Researcher: Which surface of the target does this nanobody cover?

Modeller: It lies across strands and neighbouring loops of the GOLD domain of Arabidopsis thaliana Patellin-4, where hydrophobic and charged side chains sit together. All structures and binding effects here are computed, not measured.

Researcher: The target sequence is: NETVSEVVVKPGSSETIEIPAPETEGTLVWDIAVLGWEVNYKEEFVPTEEGAYTVIVQKVKKMGANEGPIRNSFKNSQAGKIVLTVDNVSGKKKKVLYRYRT

The starting nanobody, numbered sequentially rather than by an antibody scheme, is: EVQLVESGGGLVQPGRSLTLSCAASGFTSGITYTGWYRQAPGKQRELVAAIFGNYPLYADSVKGRFTISRDNAKNSIYLQMNSLRPEDTALYYCAARENSTNKLYWGQGTQVTVSS

Here is the predicted structure of the unmutated complex.
């Protein structure tokens, strides 16, 4: 039973959602939906260790209005966080719903 | 073969109710997401209601009037549409995500027309 969170992204703005992975090994699973989409969307894993390289999980993609919700996962080999970025390139406010488990 | 088959659409007067049904078959690894979408003439397809995990969610335009539910024993997803308005006129699609492939599947749609 995972709690659904909501974030609003204003027109022309970008918001990030951070999913912590504090353990050195684990599997992160998330679900995300943007009502109406029409946004640029990407997923990255950002290690905690200074100097470690960011891992591209999902390359930036223009999400059309008819996209379904996204479910993805990442098996981390070091502590860090998953960073989901929603870039609202539309002229309308976008409501983002997400949930995760670690 | 994975299939989603919608039913229950039709022509109704404003203020009336309809129940849409979606029969799912072939999802042998289970379903991780279900939702109802609609597409009105000249508009883009939009999410109407979904079950996101165990959490139902609704577009602002239908909140309080529509209710999504799922019967796992029957592999069916329902959309109860109350207090229907002409603006609800659209082709309604059922969508479901298969667990093992993480693929989102779509039905062929069922037409709902709300008019006098």
């Amino acid at each position: 039973n995972e709690t659904v969170s909501e974030v609003v992204v204003k027109p022309g703005s970008s918001e990030t959602i951070e999913i912590p992975a504090p353990e050195t090994e684990g599997t992160l699973v998330w679900d995300i939906a943007v009502l109406g989409w029409e946004v640029n969307y990407k997923e990255e894993f950002v290690p905690t260790e200074e100097g470690a390289y960011t891992v591209i999980v999902q390359k930036v993609k223009k999400m059309g209005a008819n996209e379904g919700p996204i479910r993805n996962s990442f098996k981390n080999s070091q502590a860090g966080k998953i960073v989901l970025t929603v870039d609202n390139v539309s002229g309308k406010k976008k409501k983002v719903l997400y949930r995760y488990r670690t | 073969e994975v299939q989603l088959v919608e039913s229950g659409g039709g022509l109704v007067q404003p203020g009336r109710s309809l129940t849409l049904s979606c029969a799912a078959s072939g999802f042998t690894s289970g379903i991780t997401y279900t939702g109802w979408y609609r597409q009105a003439p000249g508009k883009q397809r939009e999410l109407v209601a979904a079950i996101f995990g165990n959490y139902p969610l609704y577009a602002d335009s239908v909140k309080g009037r529509f209710t999504i539910s799922r019967d796992n024993a029957k592999n069916s997803i329902y959309l109860q549409m109350n207090s229907l308005r002409p603006e609800d006129t659209a082709l309604y699609y059922c969508a479901a995500r298969e667990n093992s492939t993480n693929k989102l599947y779509w039905g062929q749609g069922t037409q709902v027309t709300v008019s006098s």

Each design is compared with the template, the best so far. Should I prioritize T32D with F52Q?

Modeller: No, predicted binding falls. The binder's T32, in CDR1, only grazes target R71, but F52, in CDR2, rests against target V4, D31, I32, L97, Y98 and R99. The mutant has no reliable pose. Losing the ring is a plausible cause, though the two mutations aren't separated.

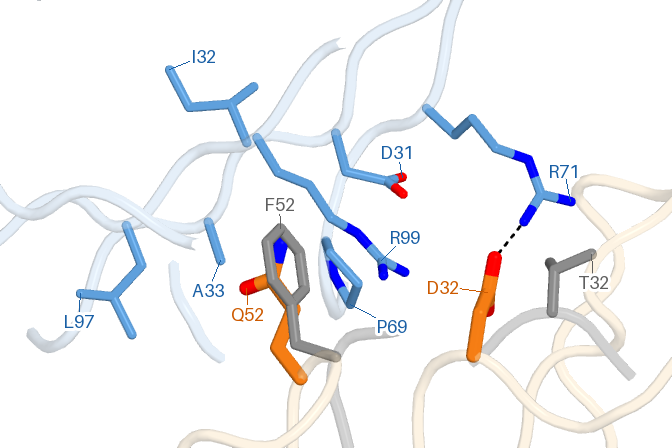
F52Q and T32D near target D31, R71 and L97, with old side chains gray, new ones orange and target residues blue. These views use one predicted model apiece and draw its polar contacts as dashes; only those that persist from model to model count as bonds in the text.

Researcher: How do G53E and Y55F alter recognition?

Modeller: Predicted recognition worsens. In the template's CDR2, G53 brushes target R99 and Y55 leans on target V4. The mutant cannot be placed confidently, so contacts offer no explanation.

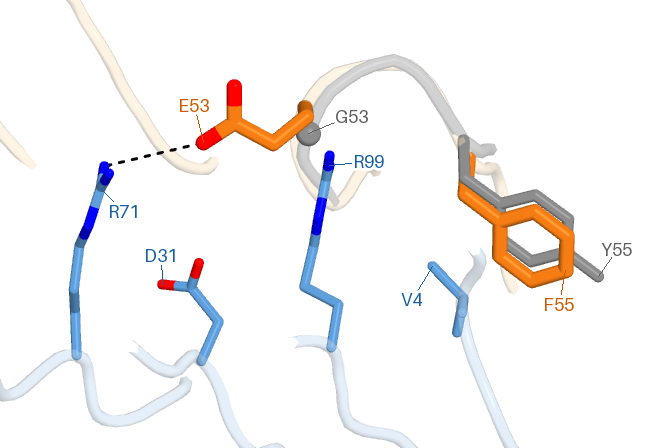
G53E and Y55F with target V4, D31, R71 and R99.

Researcher: Does the F52Y design hold on as well as before?

Modeller: No, it is predicted to hold less well, and its pose is uncertain. Tyrosine adds only a hydroxyl, which suggests that the site around target I32 and L97 poorly tolerates extra size or polarity.

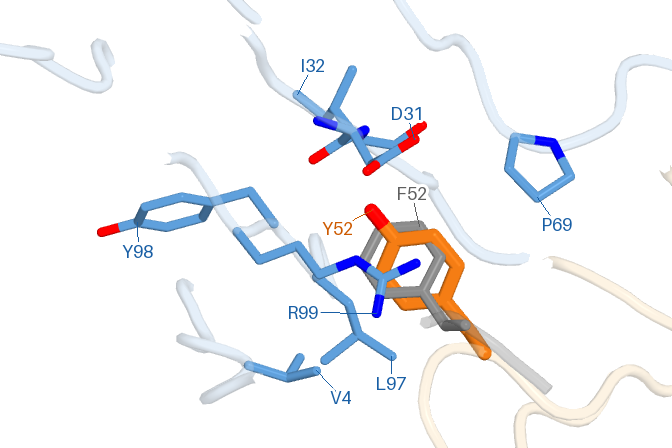
F52Y among target V4, I32, L97 and Y98.

Researcher: With G53E alone, does the binder attach better?

Modeller: No, about as before in the model. Glutamate forms salt bridges with target R71 and R99, but approaches the like-charged target D31, and binder F52 loses some packing. These effects may cancel. The earlier pair's decline therefore points to Y55F or the combination.

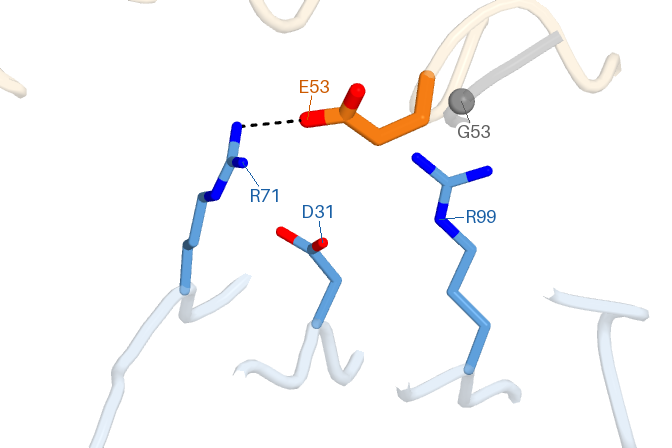
G53E with target D31, R71 and R99.

Researcher: Are N54Y and R97I likely to be harmful?

Modeller: Yes, weaker binding is expected. Binder N54 has no steady contact, while R97, in CDR3, lies against target P69 and hydrogen-bonds to its backbone. An isoleucine side chain cannot make that bond, though without a dependable pose the cause stays open.

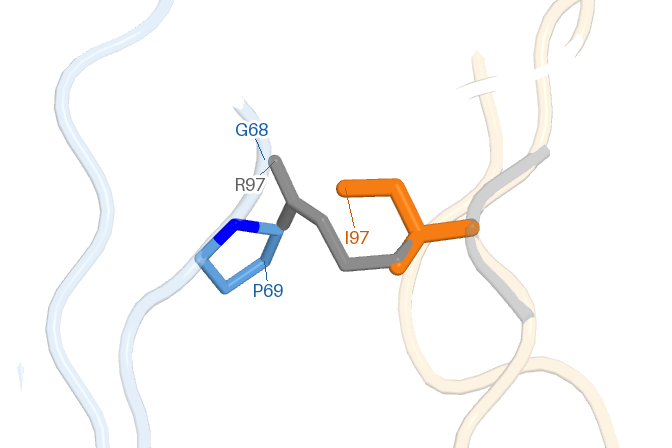
R97I beside target G68 and P69, with the old binder laid onto the new pose.

Researcher: Should I prioritize Y55V with R97K?

Modeller: Yes, predicted binding rises, and both enter the template. The smaller valine still meets target V4. Lysine keeps the contacts with target P69 and adds a hydrogen bond to the backbone of target E67. Its amine plausibly suits this loop's carbonyls, but either mutation could supply the gain.

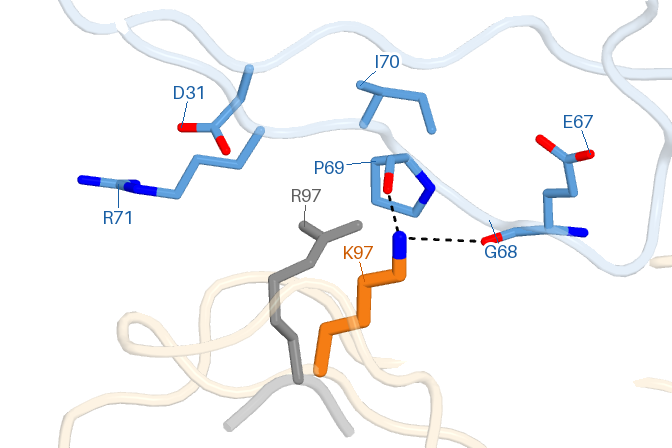
R97K beside target E67, G68 and P69.

Researcher: What does N99E do to recognition?

Modeller: Predicted recognition is unchanged, so the template stays. This CDR3 position goes from skimming target R71 to forming salt bridges with target R71 and R101, while binder F52 loses target I32. The new bridges may merely repay the cost of shedding water.

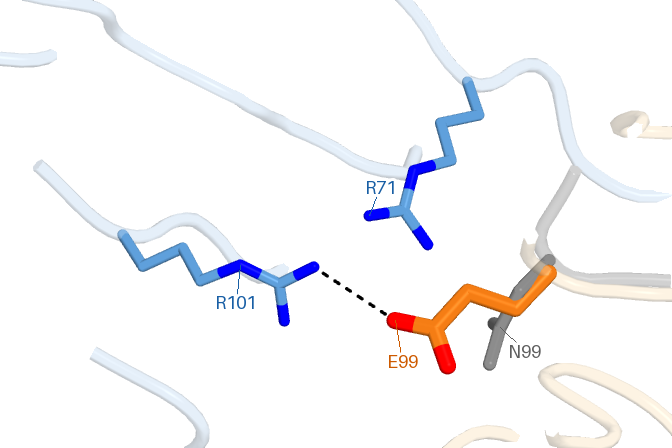
N99E with target R71 and R101.

Researcher: Does the G53D design still hold on as well?

Modeller: Yes, just as well in the prediction. Aspartate adds packing against target V4 and a salt bridge to target R99, but binder F52 loses target I32, Y98 and R99. As with glutamate, this looks like a trade.

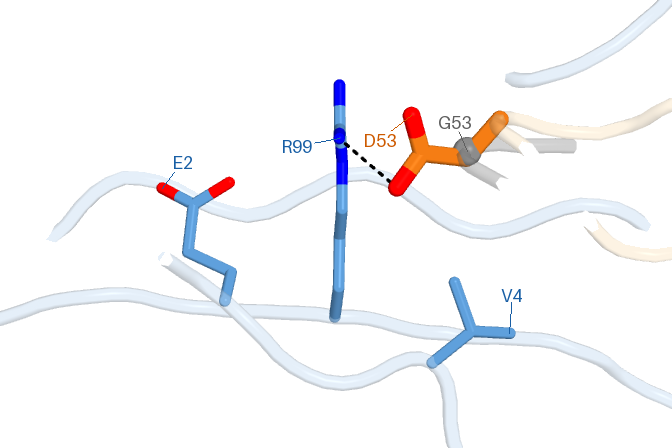
G53D with target E2, V4 and R99.

Researcher: After K97R and N102S, does the binder attach better?

Modeller: No, modelled attachment is about the same. Arginine exchanges the backbone bonds to target E67 and P69 for a salt bridge with target D31. Serine, also in CDR3, keeps asparagine's bond to the backbone of target R71 but not its packing.

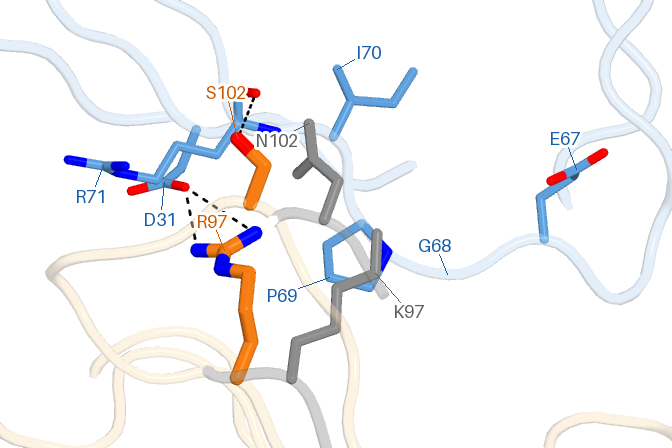
K97R and N102S with target D31, E67, P69 and R71.

Researcher: Is V55I with K97R likely to hurt?

Modeller: Yes, it is predicted to be harmful. Isoleucine touches target V4 as valine does, while arginine keeps target P69 but drops the bond to target E67. Binder L57 also leaves target L35. Both losses occur in the previous, neutral design too, so they don't settle the cause.

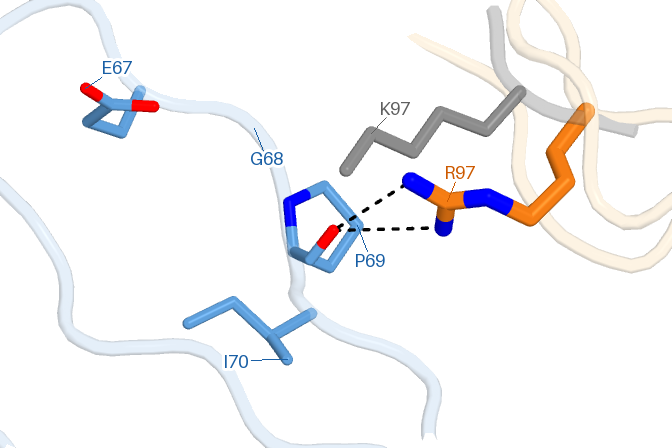
K97R beside target E67, G68, P69 and I70.

Researcher: Does Y33V with N99Y deserve priority?

Modeller: No, computed binding probably falls. The new tyrosine packs against target R71, but shortening Y33 in CDR1 removes its contact with target G68 and P69, and binder N102 loses its backbone bond. Valine may be too short to reach the loop.

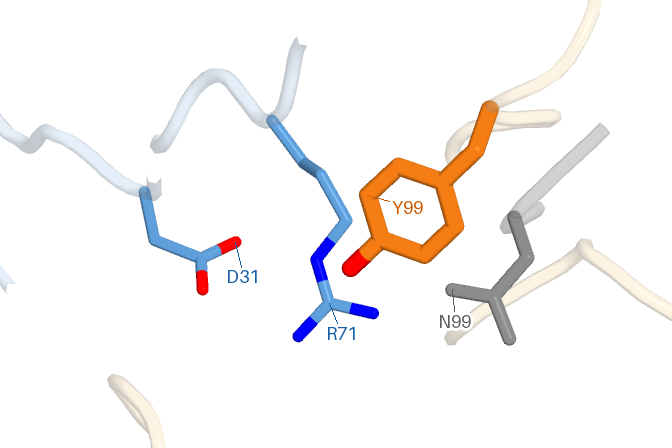
N99Y near target D31 and R71, with the old binder laid onto the new pose.

Researcher: How do F52M and N99E change recognition?

Modeller: It probably worsens, by the prediction. Methionine retains target V4, L97, Y98 and R99 but misses target D31, I32, A33 and P69. Glutamate makes a backbone hydrogen bond with target R71. Since N99E alone is neutral, suspicion falls on losing the broad, rigid ring.

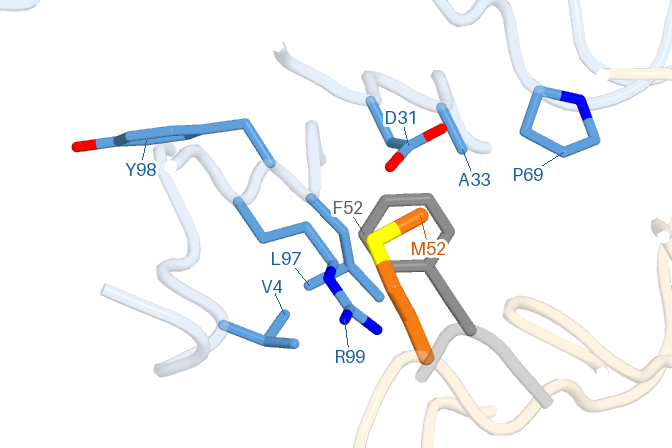
F52M among target V4, A33, P69 and L97.

Researcher: With G53V and S100G, does the binder keep its hold?

Modeller: Yes, and it is predicted to hold better, so both join the template. Valine packs against target V4 and R99, plausibly filling space that glycine leaves empty, and binder V55 now reaches target L97. Binder position 100 goes from no steady contact to brushing target R71, while K97 loses its bond to target P69. Neither mutation can be credited alone.

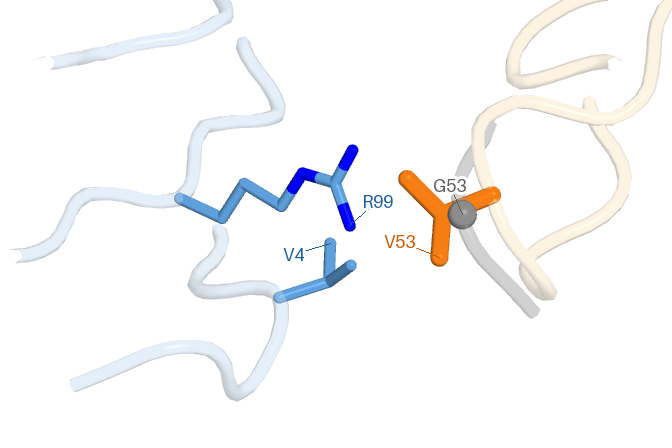
G53V with target V4 and R99.

Researcher: Does Y58W make it attach better?

Modeller: No, expected attachment is much as before. Either ring at this CDR2 position only skims target L35, so the extra bulk apparently has little to act on.

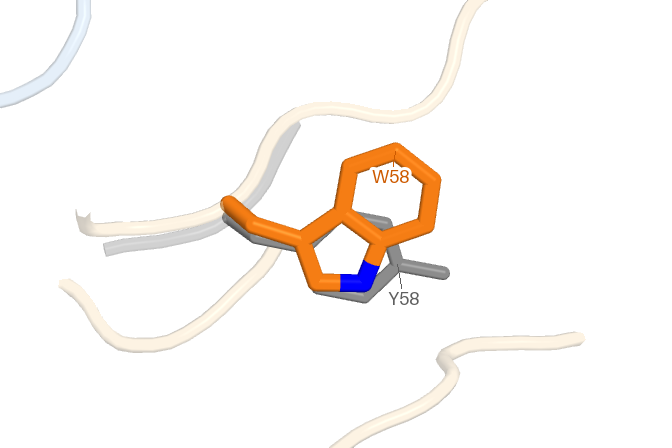
Y58W, with no target residue close enough to draw.

Researcher: Are T32W and N99E likely to do harm?

Modeller: No, they are predicted to be neutral, and neither is kept. Tryptophan turns a marginal contact into packing against target D31, P69 and R71, and glutamate forms salt bridges with target R71 and R99. The contacts don't explain why no gain follows.

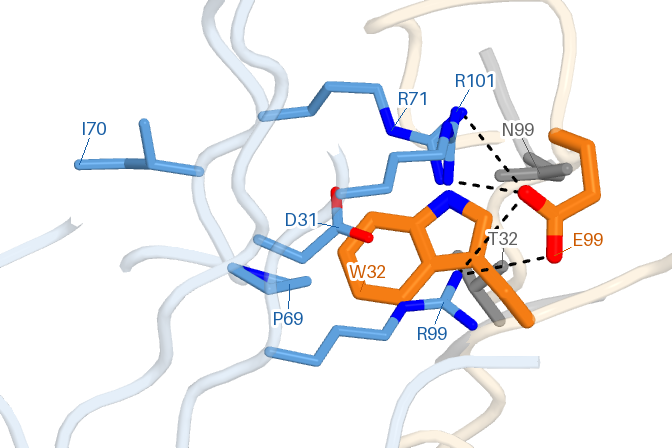
N99E and T32W with target D31, P69, R71 and R99.

Researcher: Should I prioritize N99D?

Modeller: Yes, predicted binding rises, making this the template. A hydrogen bond to target R71 gives way to salt bridges with target R71 and R99, despite target D31 nearby, and binder L57 regains target L35. Glutamate can also bridge these arginines without evident benefit, so aspartate's shorter reach may place the charge better.

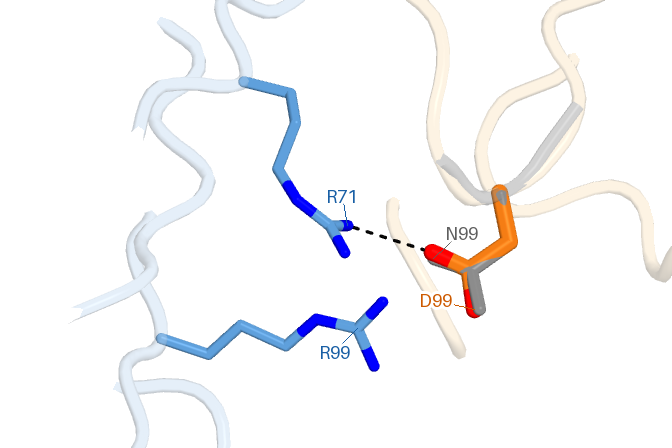
N99D with target R71 and R99.

Researcher: How do N54I and N102Y affect recognition?

Modeller: Predicted recognition becomes far worse. Binder position 54 loses its faint touch on target V4. Tyrosine keeps target I70 and R71 and adds hydrogen bonds to target N72, while the binder's framework R45 leaves target N66. These changes don't account for so large a drop.

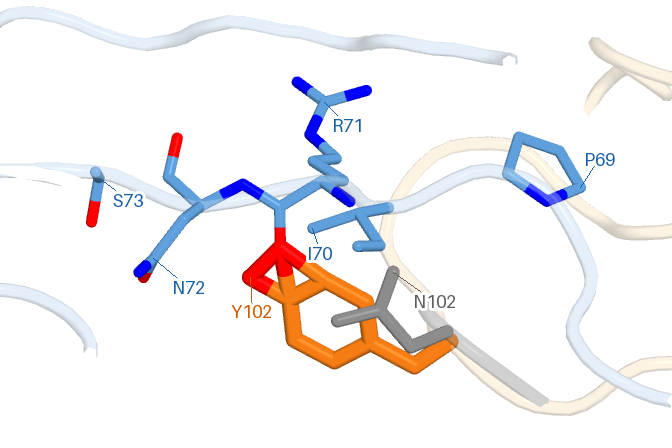
N102Y beside target I70, R71 and N72.

Researcher: Does the design with L57F and K97F hold on as well?

Modeller: No, its modelled hold is weaker. In CDR2, F57 keeps target L35 but loses target L97, while F97 lies against target P69 and R71. The binder's framework R45 and L47 also lose contacts, so the rings may shift how it sits.

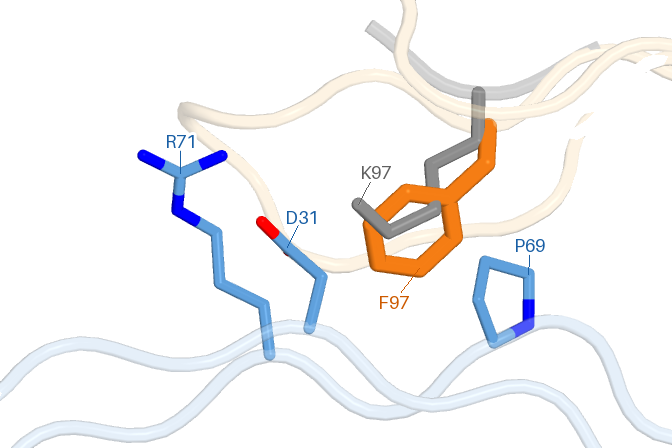
K97F with target D31, P69 and R71.

Researcher: On this template, do K97R and N102S improve attachment?

Modeller: No, the binder is predicted to attach less well. Arginine again pairs with target D31, but now sits near the positive target R71. Serine loses asparagine's packing and, this time, its backbone bond. That may be why a previously neutral pair now carries a cost.

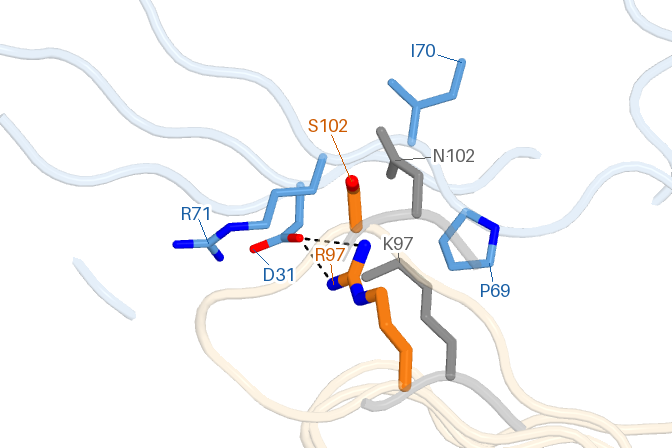
K97R and N102S with target D31, P69, I70 and R71.

Researcher: Which design is best overall?

Modeller: The one carrying G53V, Y55V, R97K, N99D and S100G. It has a confidently modelled interface and is predicted to bind far better than the start.

Its sequence is: EVQLVESGGGLVQPGRSLTLSCAASGFTSGITYTGWYRQAPGKQRELVAAIFVNVPLYADSVKGRFTISRDNAKNSIYLQMNSLRPEDTALYYCAAKEDGTNKLYWGQGTQVTVSS

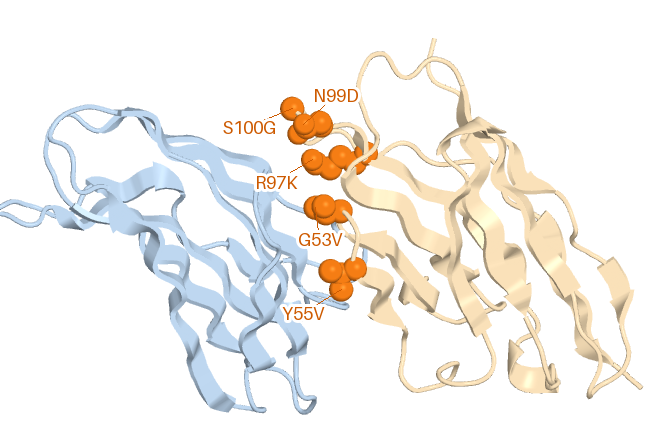
The final complex, with the target pale blue, the binder pale orange and side chains that differ from the start as orange spheres.

Researcher: So what does this target want from a binder?

Modeller: The predictions favor phenylalanine at binder position 52, spread across the strands around target I32 and L97. Beside it, aliphatic V53, V55 and L57 cover target V4, L35 and L97, with the binder's framework R45 and L47 meeting target N66 and L35. Binder Y33 and K97 rest on target P69, a short acid at binder position 99 pairs with target R71 and R99, and binder N102 bonds to the backbone of target R71. Of these preferences, only F52 and D99 are backed by single mutations.

The predictions argue against replacing F52, even with tyrosine, and against the pairs that put a hydrophobic residue at binder position 97 or tyrosine at 102. Acids at position 53 and a larger ring at 58 bring no predicted gain. Added contacts are not enough by themselves, so judge each mutation by what it displaces and by the template it enters.